Client: What stands out at this site on the DUF2267 domain-containing protein from Bradymonadaceae?

Consultant: An arginine on one of the target's helices, offering both a positive charge and a long stem to pack against, with glycines and a tyrosine nearby.

Client: The target sequence is: MSVTGIRPLDRQVNVAMEWIHDTDDEFGWQDPLKTYHALVATLHALRDRLSVDEAADFAAQLPGLLRGVFYEGFRPSQMPVKGRDVDDFLDGIRAGFAPGQSINPELIATRVFAVLSRRVSGGEIRQVRGMLPHSFQYLWPVEVPVDHFGSDEPPHARI

The starting minibinder, with two helices, is: MSLSFSDPRDREILLDPLAAMLAVEDLEEQPKDENGRLSPALRRDFRSFRREVDEVRDALEEAAR

Consultant: That arginine is the target's R67. Every structure and binding outcome here is a computer prediction, not a measurement. Each candidate is compared with the reference, the best design so far.

Client: What about L to M at position 3, L to F at 27 and A to V at 63? The binder's L3 touches the target's V3 and M17, L27 grazes Y71, and A63 meets I6.

Consultant: Predicted affinity falls. F27 reaches the target's Y71, F74 and P76, and V63 keeps I6, but M3 retains only M17. The binder's E12 also loses its hydrogen bond to H37. Those losses may outweigh the gains.

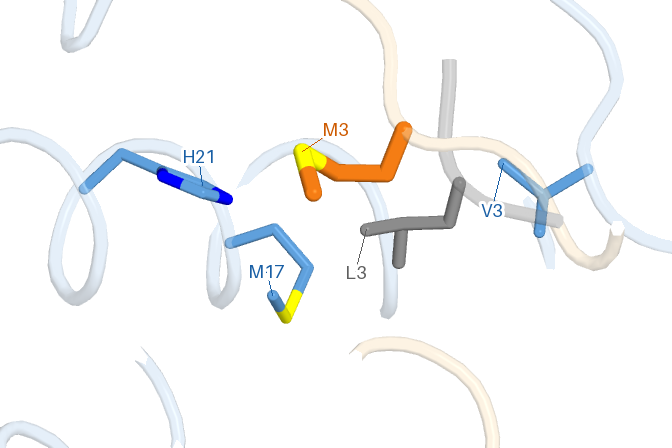
L to M at position 3 near target V3, M17 and H21, old binder overlaid on the new pose; old side chains are gray, new ones orange and target residues blue. Only one of the repeated predictions is pictured each time, with dashes for its possible hydrogen bonds; the text goes by what most predictions agree on, which may be fewer bonds.

Client: And F to Y at position 5 with S to N at 39, both in loops? F5 rests on the target's T4, and S39 hydrogen-bonds to its D53.

Consultant: The score is about level, so the reference stays. Y5 shifts to the target's V3 and V13, while N39 keeps the D53 bond and adds V52. Similar side chains seem to do similar jobs.

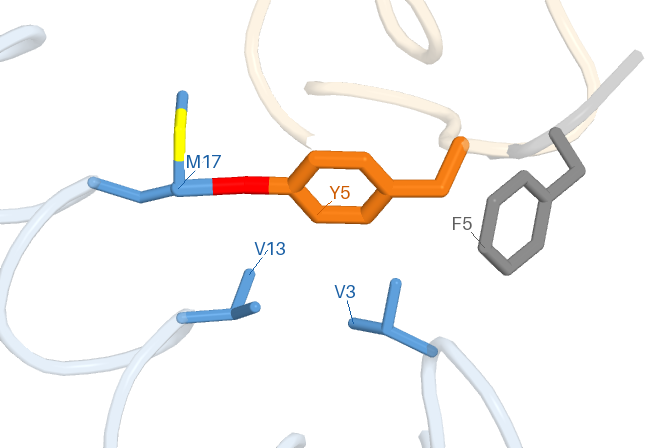
F to Y at position 5 near target V3, V13 and M17, old binder overlaid on the new pose.

Client: Suppose A to N at position 20 and E to L at 52? A20 contacts the target's V69; E52 hydrogen-bonds to its Q12 and forms a salt bridge with R67.

Consultant: That is expected to be a weaker binder. N20 hydrogen-bonds to the target's E72, but L52 merely leans on Q12. Leucine cannot pair with R67, a plausible cost.

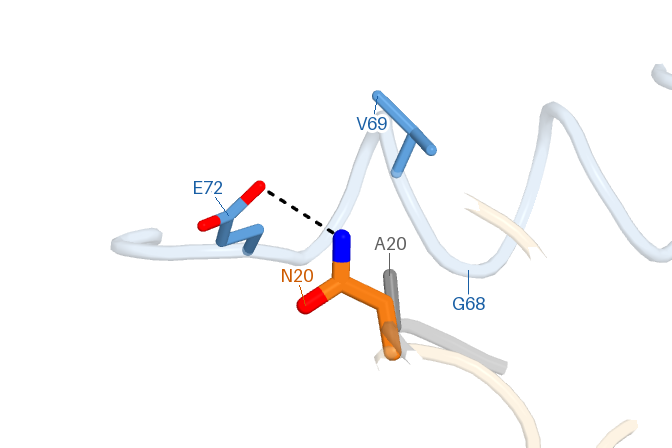
A to N at position 20, with target G68, V69 and E72.

Client: How about S to V at position 4 and A to P at 41? S4, in the opening loop, has no steady partner; A41, early in the second helix, touches the target's D53.

Consultant: The calculation favors this pair, and it becomes the reference. V4 only brushes the target's V3, T4, I6 and L9, while P41 stays on D53. Proline may steady the start of the helix, and the binder's F5 and L14 gain contacts, but neither mutation can take sole credit.

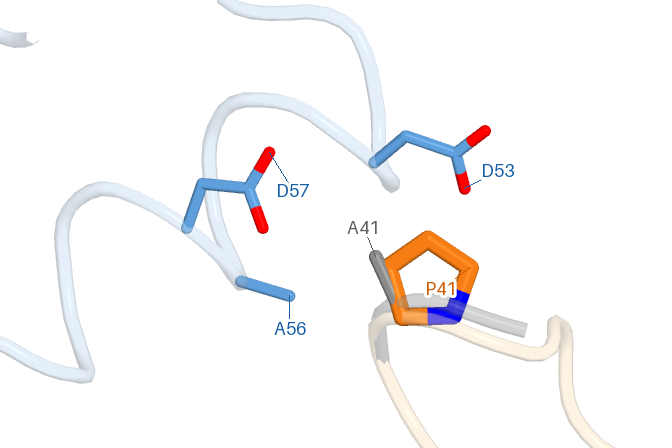
A to P at position 41, with target D53, A56 and D57.

Client: Consider L to M at position 3, I to V at 13 and F to Y at 46. L3 now has no regular contact, I13 lies against the target's P32 and L33, and F46 against Y71.

Consultant: Predicted affinity falls sharply. M3 finds the target's T4, and V13 adds I20 and Y36, yet Y46 leaves Y71. Losing that aromatic contact may matter, though it hardly explains so large a drop.

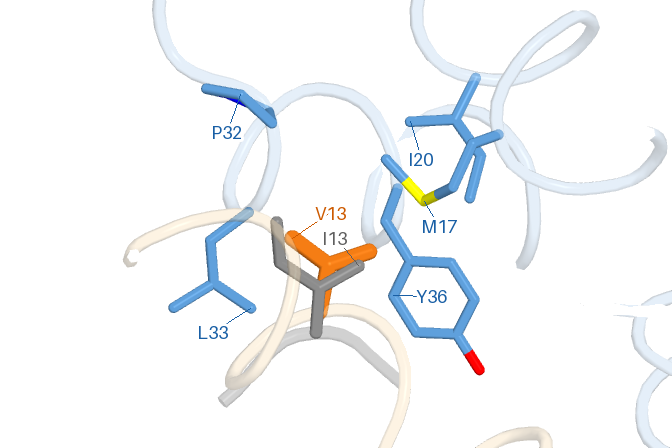
I to V at position 13, with target M17, I20, P32, L33 and Y36.

Client: What of A to R at position 20 and V to E at 24? A20 sits against the target's G68 and V69; V24 has no lasting contact.

Consultant: The candidate is predicted to bind far more weakly. R20 touches the target's V69 and E72 but leaves G68, and E24 finds no partner. The spot beside that glycine may suit a small residue, as both larger replacements appear in losing candidates.

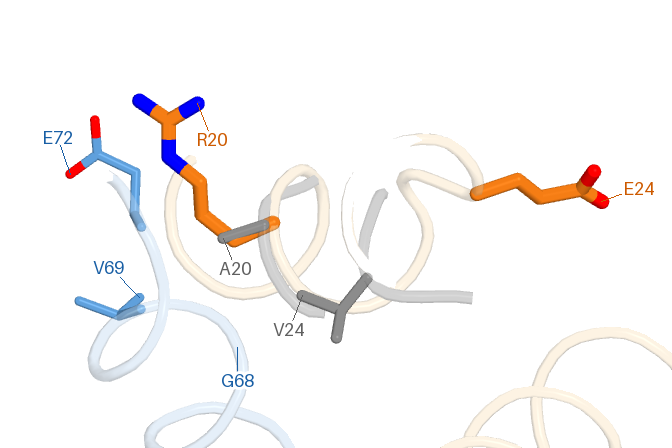
A to R at position 20 and V to E at 24, with target G68, V69 and E72.

Client: And F to L at position 46 with F to D at 49? F46 touches the target's Y71, while F49 covers G64, R67 and G68.

Consultant: This is strongly disfavored by the calculation. L46 keeps Y71. D49 forms a salt bridge with R67, but uncovers the glycines, and the binder's E52 loses its own bridge. Glycines leave a flat surface that probably suits a ring better than a short acid.

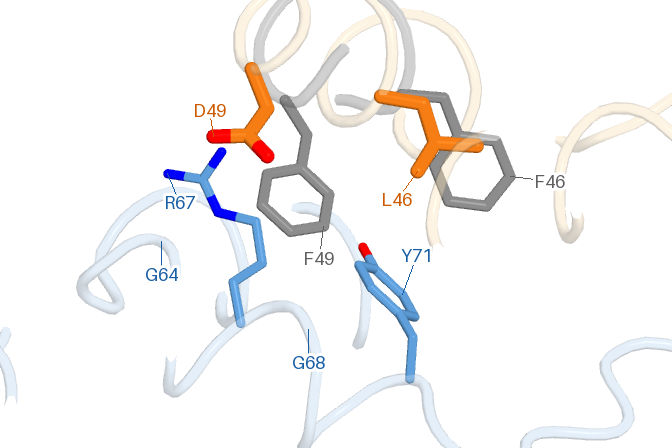
F to D at position 49 and F to L at 46, with target G64, R67, G68 and Y71.

Client: What about F to L at position 49 and E to A at 52? F49 spans that same patch, and E52 engages the target's Q12 and R67.

Consultant: It is inferior by the score. L49 holds G64 and R67 but misses G68, and A52 scarcely reaches Q12. Reduced coverage and the missing charge pair could both contribute.

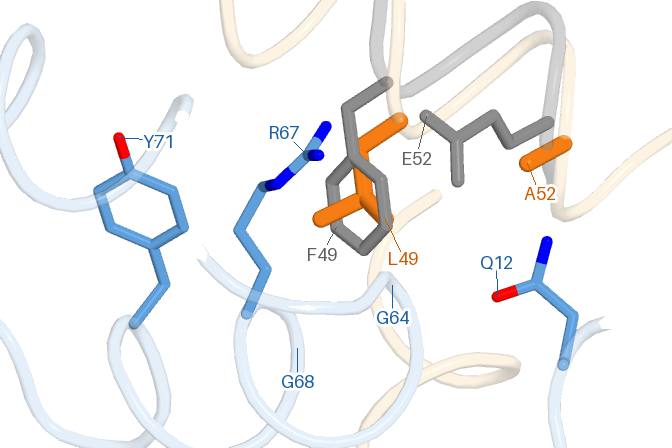
F to L at position 49 and E to A at 52, with target Q12, G64, R67, G68 and Y71.

Client: Take V to S at position 4 and E to R at 12. V4 skims the target's N-terminal stretch, and E12 rests on its L33.

Consultant: Binding is predicted to be weaker. R12 keeps L33 and hydrogen-bonds to the target's H37, while S4 has no steady contact. The binder's F5, L14 and V56 each lose some packing, which may outweigh the new bond.

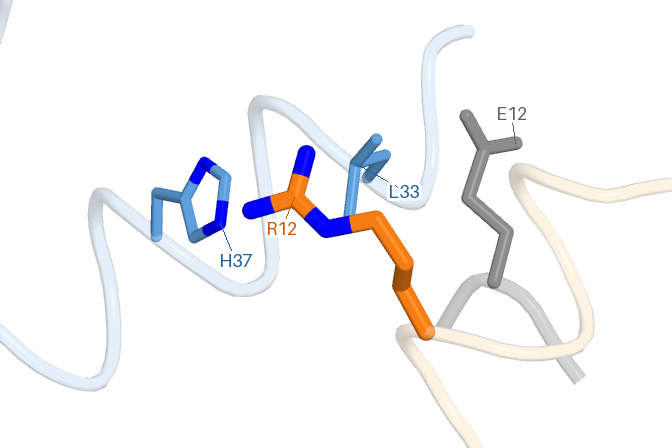
E to R at position 12, with target L33 and H37.

Client: How about D to E at position 10, L to Q at 42 and D to F at 45? D10 has no settled partner. L42 touches the target's V52, A56 and Y71. D45 contacts A60, bridges to R67 and hydrogen-bonds to Y71.

Consultant: Predicted affinity rises, and all three enter the reference. E10 reaches the target's V3 and M17, Q42 keeps only V52, and F45 lies across A59, A60, R67 and Y71. A ring against the alanines, arginine and tyrosine may repay the lost polar bonds, though no candidate isolates it.

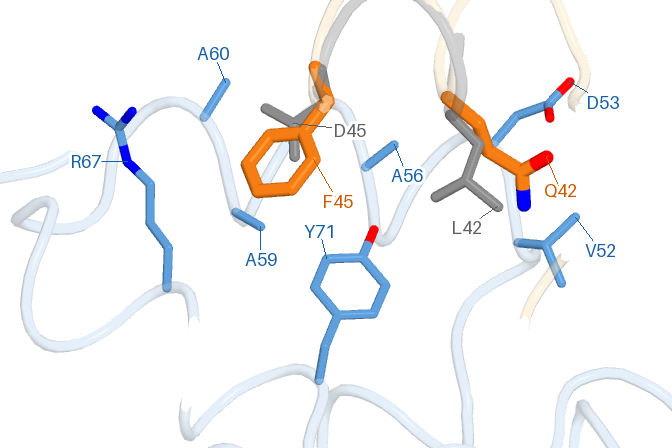
D to F at position 45 and L to Q at 42, with target V52, D53, A56, A59, A60, R67 and Y71.

Client: And L to F at position 14 with P to V at 31, both in the first helix? L14 touches the target's V13 and M17; P31 just grazes F74 and P76.

Consultant: The candidate is expected to be a stronger binder and takes over as the reference. F14 extends to the target's A16, I20 and L65 as well, and V31 settles on Y71 and F74. The binder's Q30 gains a hydrogen bond to F74's backbone. Both mutations plausibly improve hydrophobic packing.

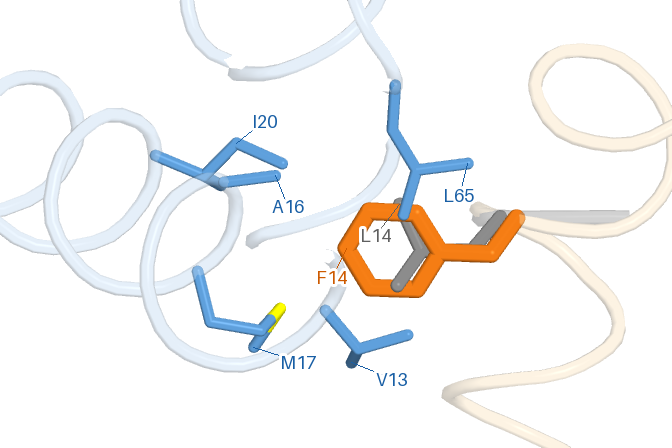
L to F at position 14, with target V13, A16, M17, I20 and L65.

Client: Suppose E to A at position 10, Q to L at 30 and E to Y at 52? E10 now lacks a steady contact, Q30 bonds to the target's backbone at Y71 and F74, and E52 holds Q12 and R67.

Consultant: It is far inferior by the score, and no reliable binding arrangement emerges. Removing polar anchors could be responsible, but there are no new contacts to interpret.

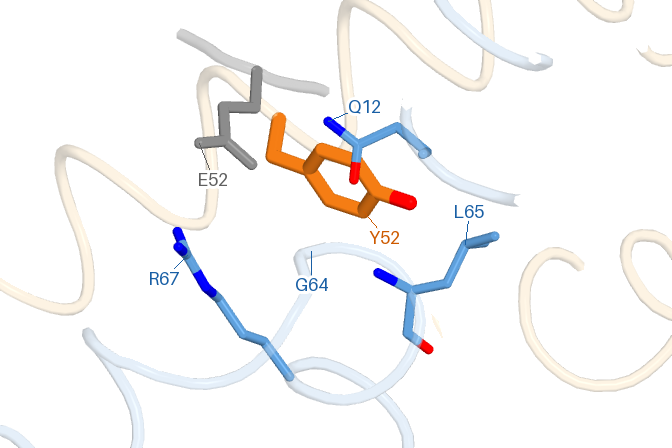
E to Y at position 52, overlaid on the earlier pose, with target Q12, G64, L65 and R67.

Client: What about R to H at position 44 and A to G at 59? R44 forms a salt bridge with the target's D57, and A59 touches its P8.

Consultant: Predicted affinity hardly moves, and the reference stands. H44 loses the bridge, G59 only brushes the target's I6 and P8, and the binder's E52 loses its Q12 bond. These contacts appear dispensable.

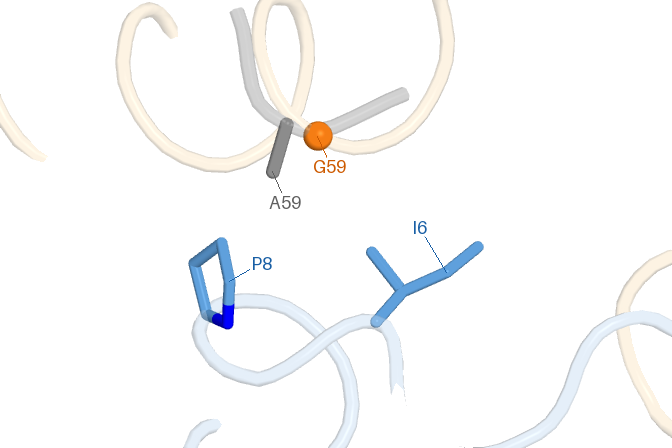
A to G at position 59, with target I6 and P8.

Client: What if tyrosine goes in, as F to Y at position 14, M to Y at 21 and P to Y at 41? F14 fills the hydrophobic patch around the target's M17, M21 meets Q12, G64 and L65, and P41 touches D53.

Consultant: Expect a much weaker binder. Y14 gives up the target's A16, I20 and L65, keeping V13 and M17 and adding V3. Y21 keeps the same partners, and Y41 hardly reaches D53. The hydroxyl at 14 may be unwelcome in that greasy patch.

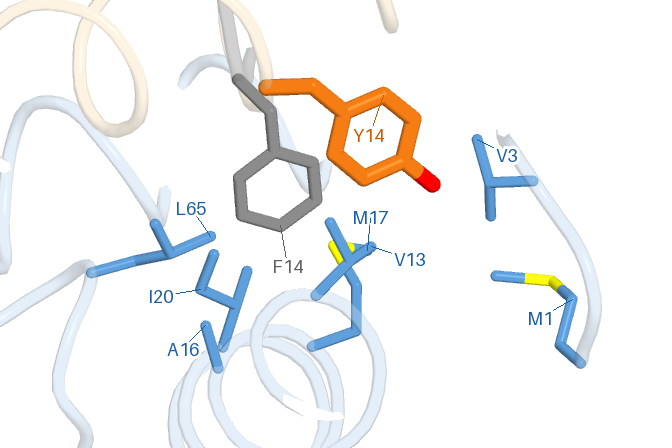
F to Y at position 14, with target M1, V3, V13, A16, M17, I20 and L65.

Client: And F to M at position 45 with E to Y at 52? F45 covers the target's A59, A60, R67 and Y71; E52 pairs with Q12 and R67.

Consultant: The calculation heavily disfavors it and cannot place the binder with confidence. Both mutations alter partners of R67, which may unsettle that region.

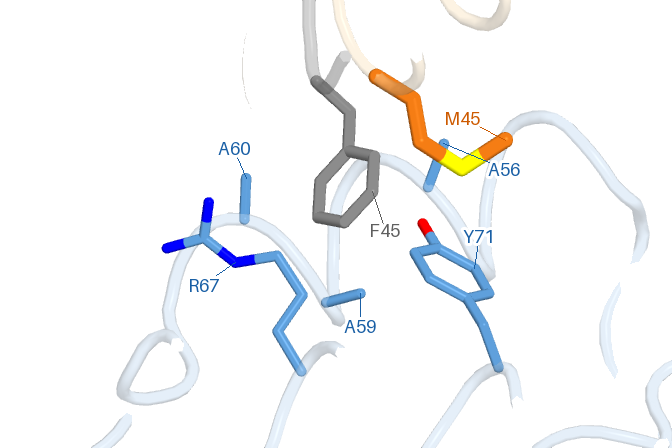
F to M at position 45, with target A56, A59, A60, R67 and Y71.

Client: Consider S to D at position 39, P to I at 41 and Q to K at 42. S39 hydrogen-bonds to the target's D53, P41 rests on it, and Q42 touches V52.

Consultant: Predicted affinity falls steeply. None of the new residues holds a steady contact. D39 may repel the target's D53, and losing proline may loosen the start of the helix.

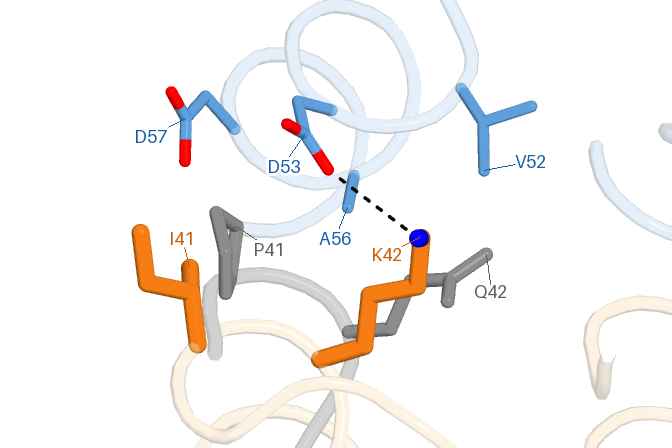
P to I at position 41 and Q to K at 42, with target V52, D53, A56 and D57.

Client: How about E to A at position 10 and P to K at 17? E10 has no regular partner, while P17 nestles against the target's Y36, L65 and V69.

Consultant: This is predicted to bind much more weakly, with no trustworthy placement. A long, charged lysine probably suits that nonpolar spot poorly, although A10 is not cleared.

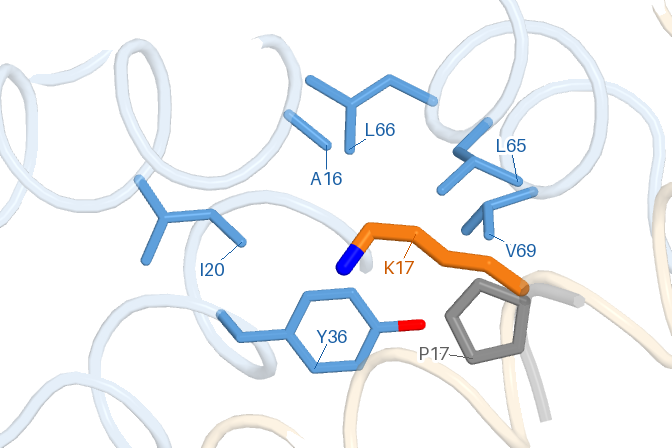
P to K at position 17, with target A16, I20, Y36, L65, L66 and V69.

Client: What of E to F at position 12 and E to N at 52? E12 lies on the target's L33, and E52 bonds with Q12 and R67.

Consultant: By the score it is greatly inferior, and the binder's position is uncertain. Asparagine is shorter and uncharged, so losing the R67 bridge is a suspect, but F12 could contribute.

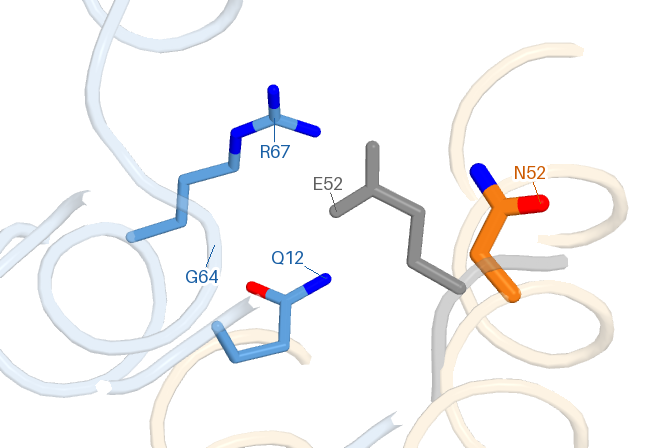
E to N at position 52, overlaid on the earlier pose, with target Q12, G64 and R67.

Client: And E to D at position 10 with Q to R at 30? E10 has no stable contact; Q30 bonds to the target's backbone at Y71 and F74.

Consultant: Predicted binding is about unchanged, so the reference remains. D10 touches the target's V3, while R30 only skims Y71, F74 and P76. The backbone bonds seem unnecessary, or are offset by new contacts from the binder's opening loop.

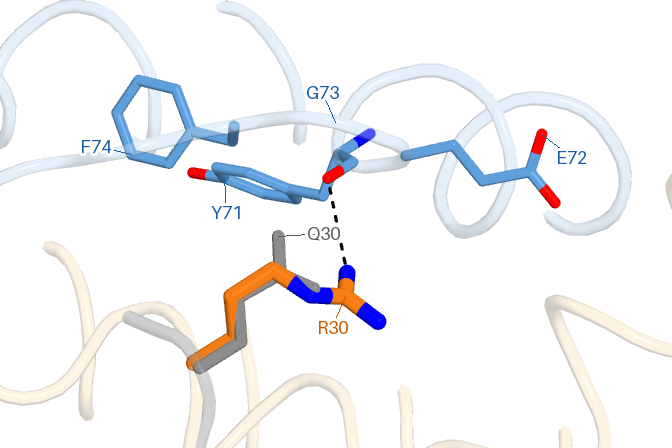
Q to R at position 30, with target Y71, E72, G73 and F74.

Client: Which design comes out best overall?

Consultant: The one carrying V4, E10, F14, V31, P41, Q42 and F45. It has a confidently modelled interface and is predicted to bind far more tightly than the start. Its sequence is: MSLVFSDPREREIFLDPLAAMLAVEDLEEQVKDENGRLSPPQRRFFRSFRREVDEVRDALEEAAR

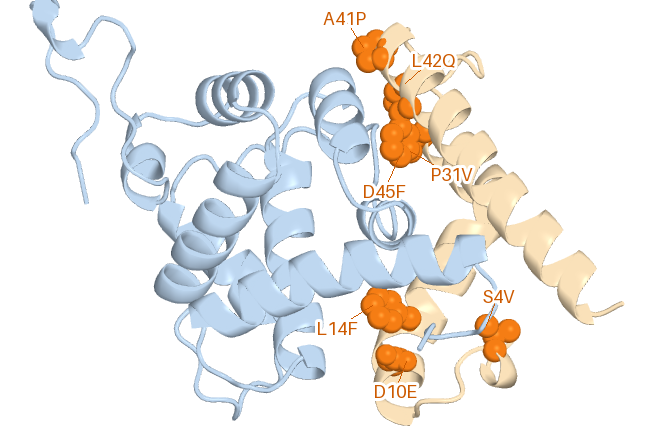
The final complex, target pale blue and binder pale orange, with side chains that differ from the start as orange spheres.

Client: So what does this target want from a binder?

Consultant: The predictions favor hydrophobic coverage with a well-placed acid, though mutations always come in groups, so individual roles are inferred. Around the target's R67, they favor phenylalanine at binder positions 45 and 49, over the alanines and glycines, and glutamate at 52 for the salt bridge. Every candidate replacing that glutamate fares worse.

On the first helix, they favor phenylalanine at 14 against the target's V13, M17 and I20, compact residues at 17 and 20 near V69, and valine at 31 against Y71 and F74. Beside the target's D53, they favor serine or asparagine at 39 and proline at 41. Binder positions 30, 44 and 59 look more forgiving.

They argue against tyrosine at 14 or 46, charge at 17, 20 or 49, and an acid at 39. A new hydrogen bond or salt bridge does not ensure better predicted binding, especially when packing is lost elsewhere.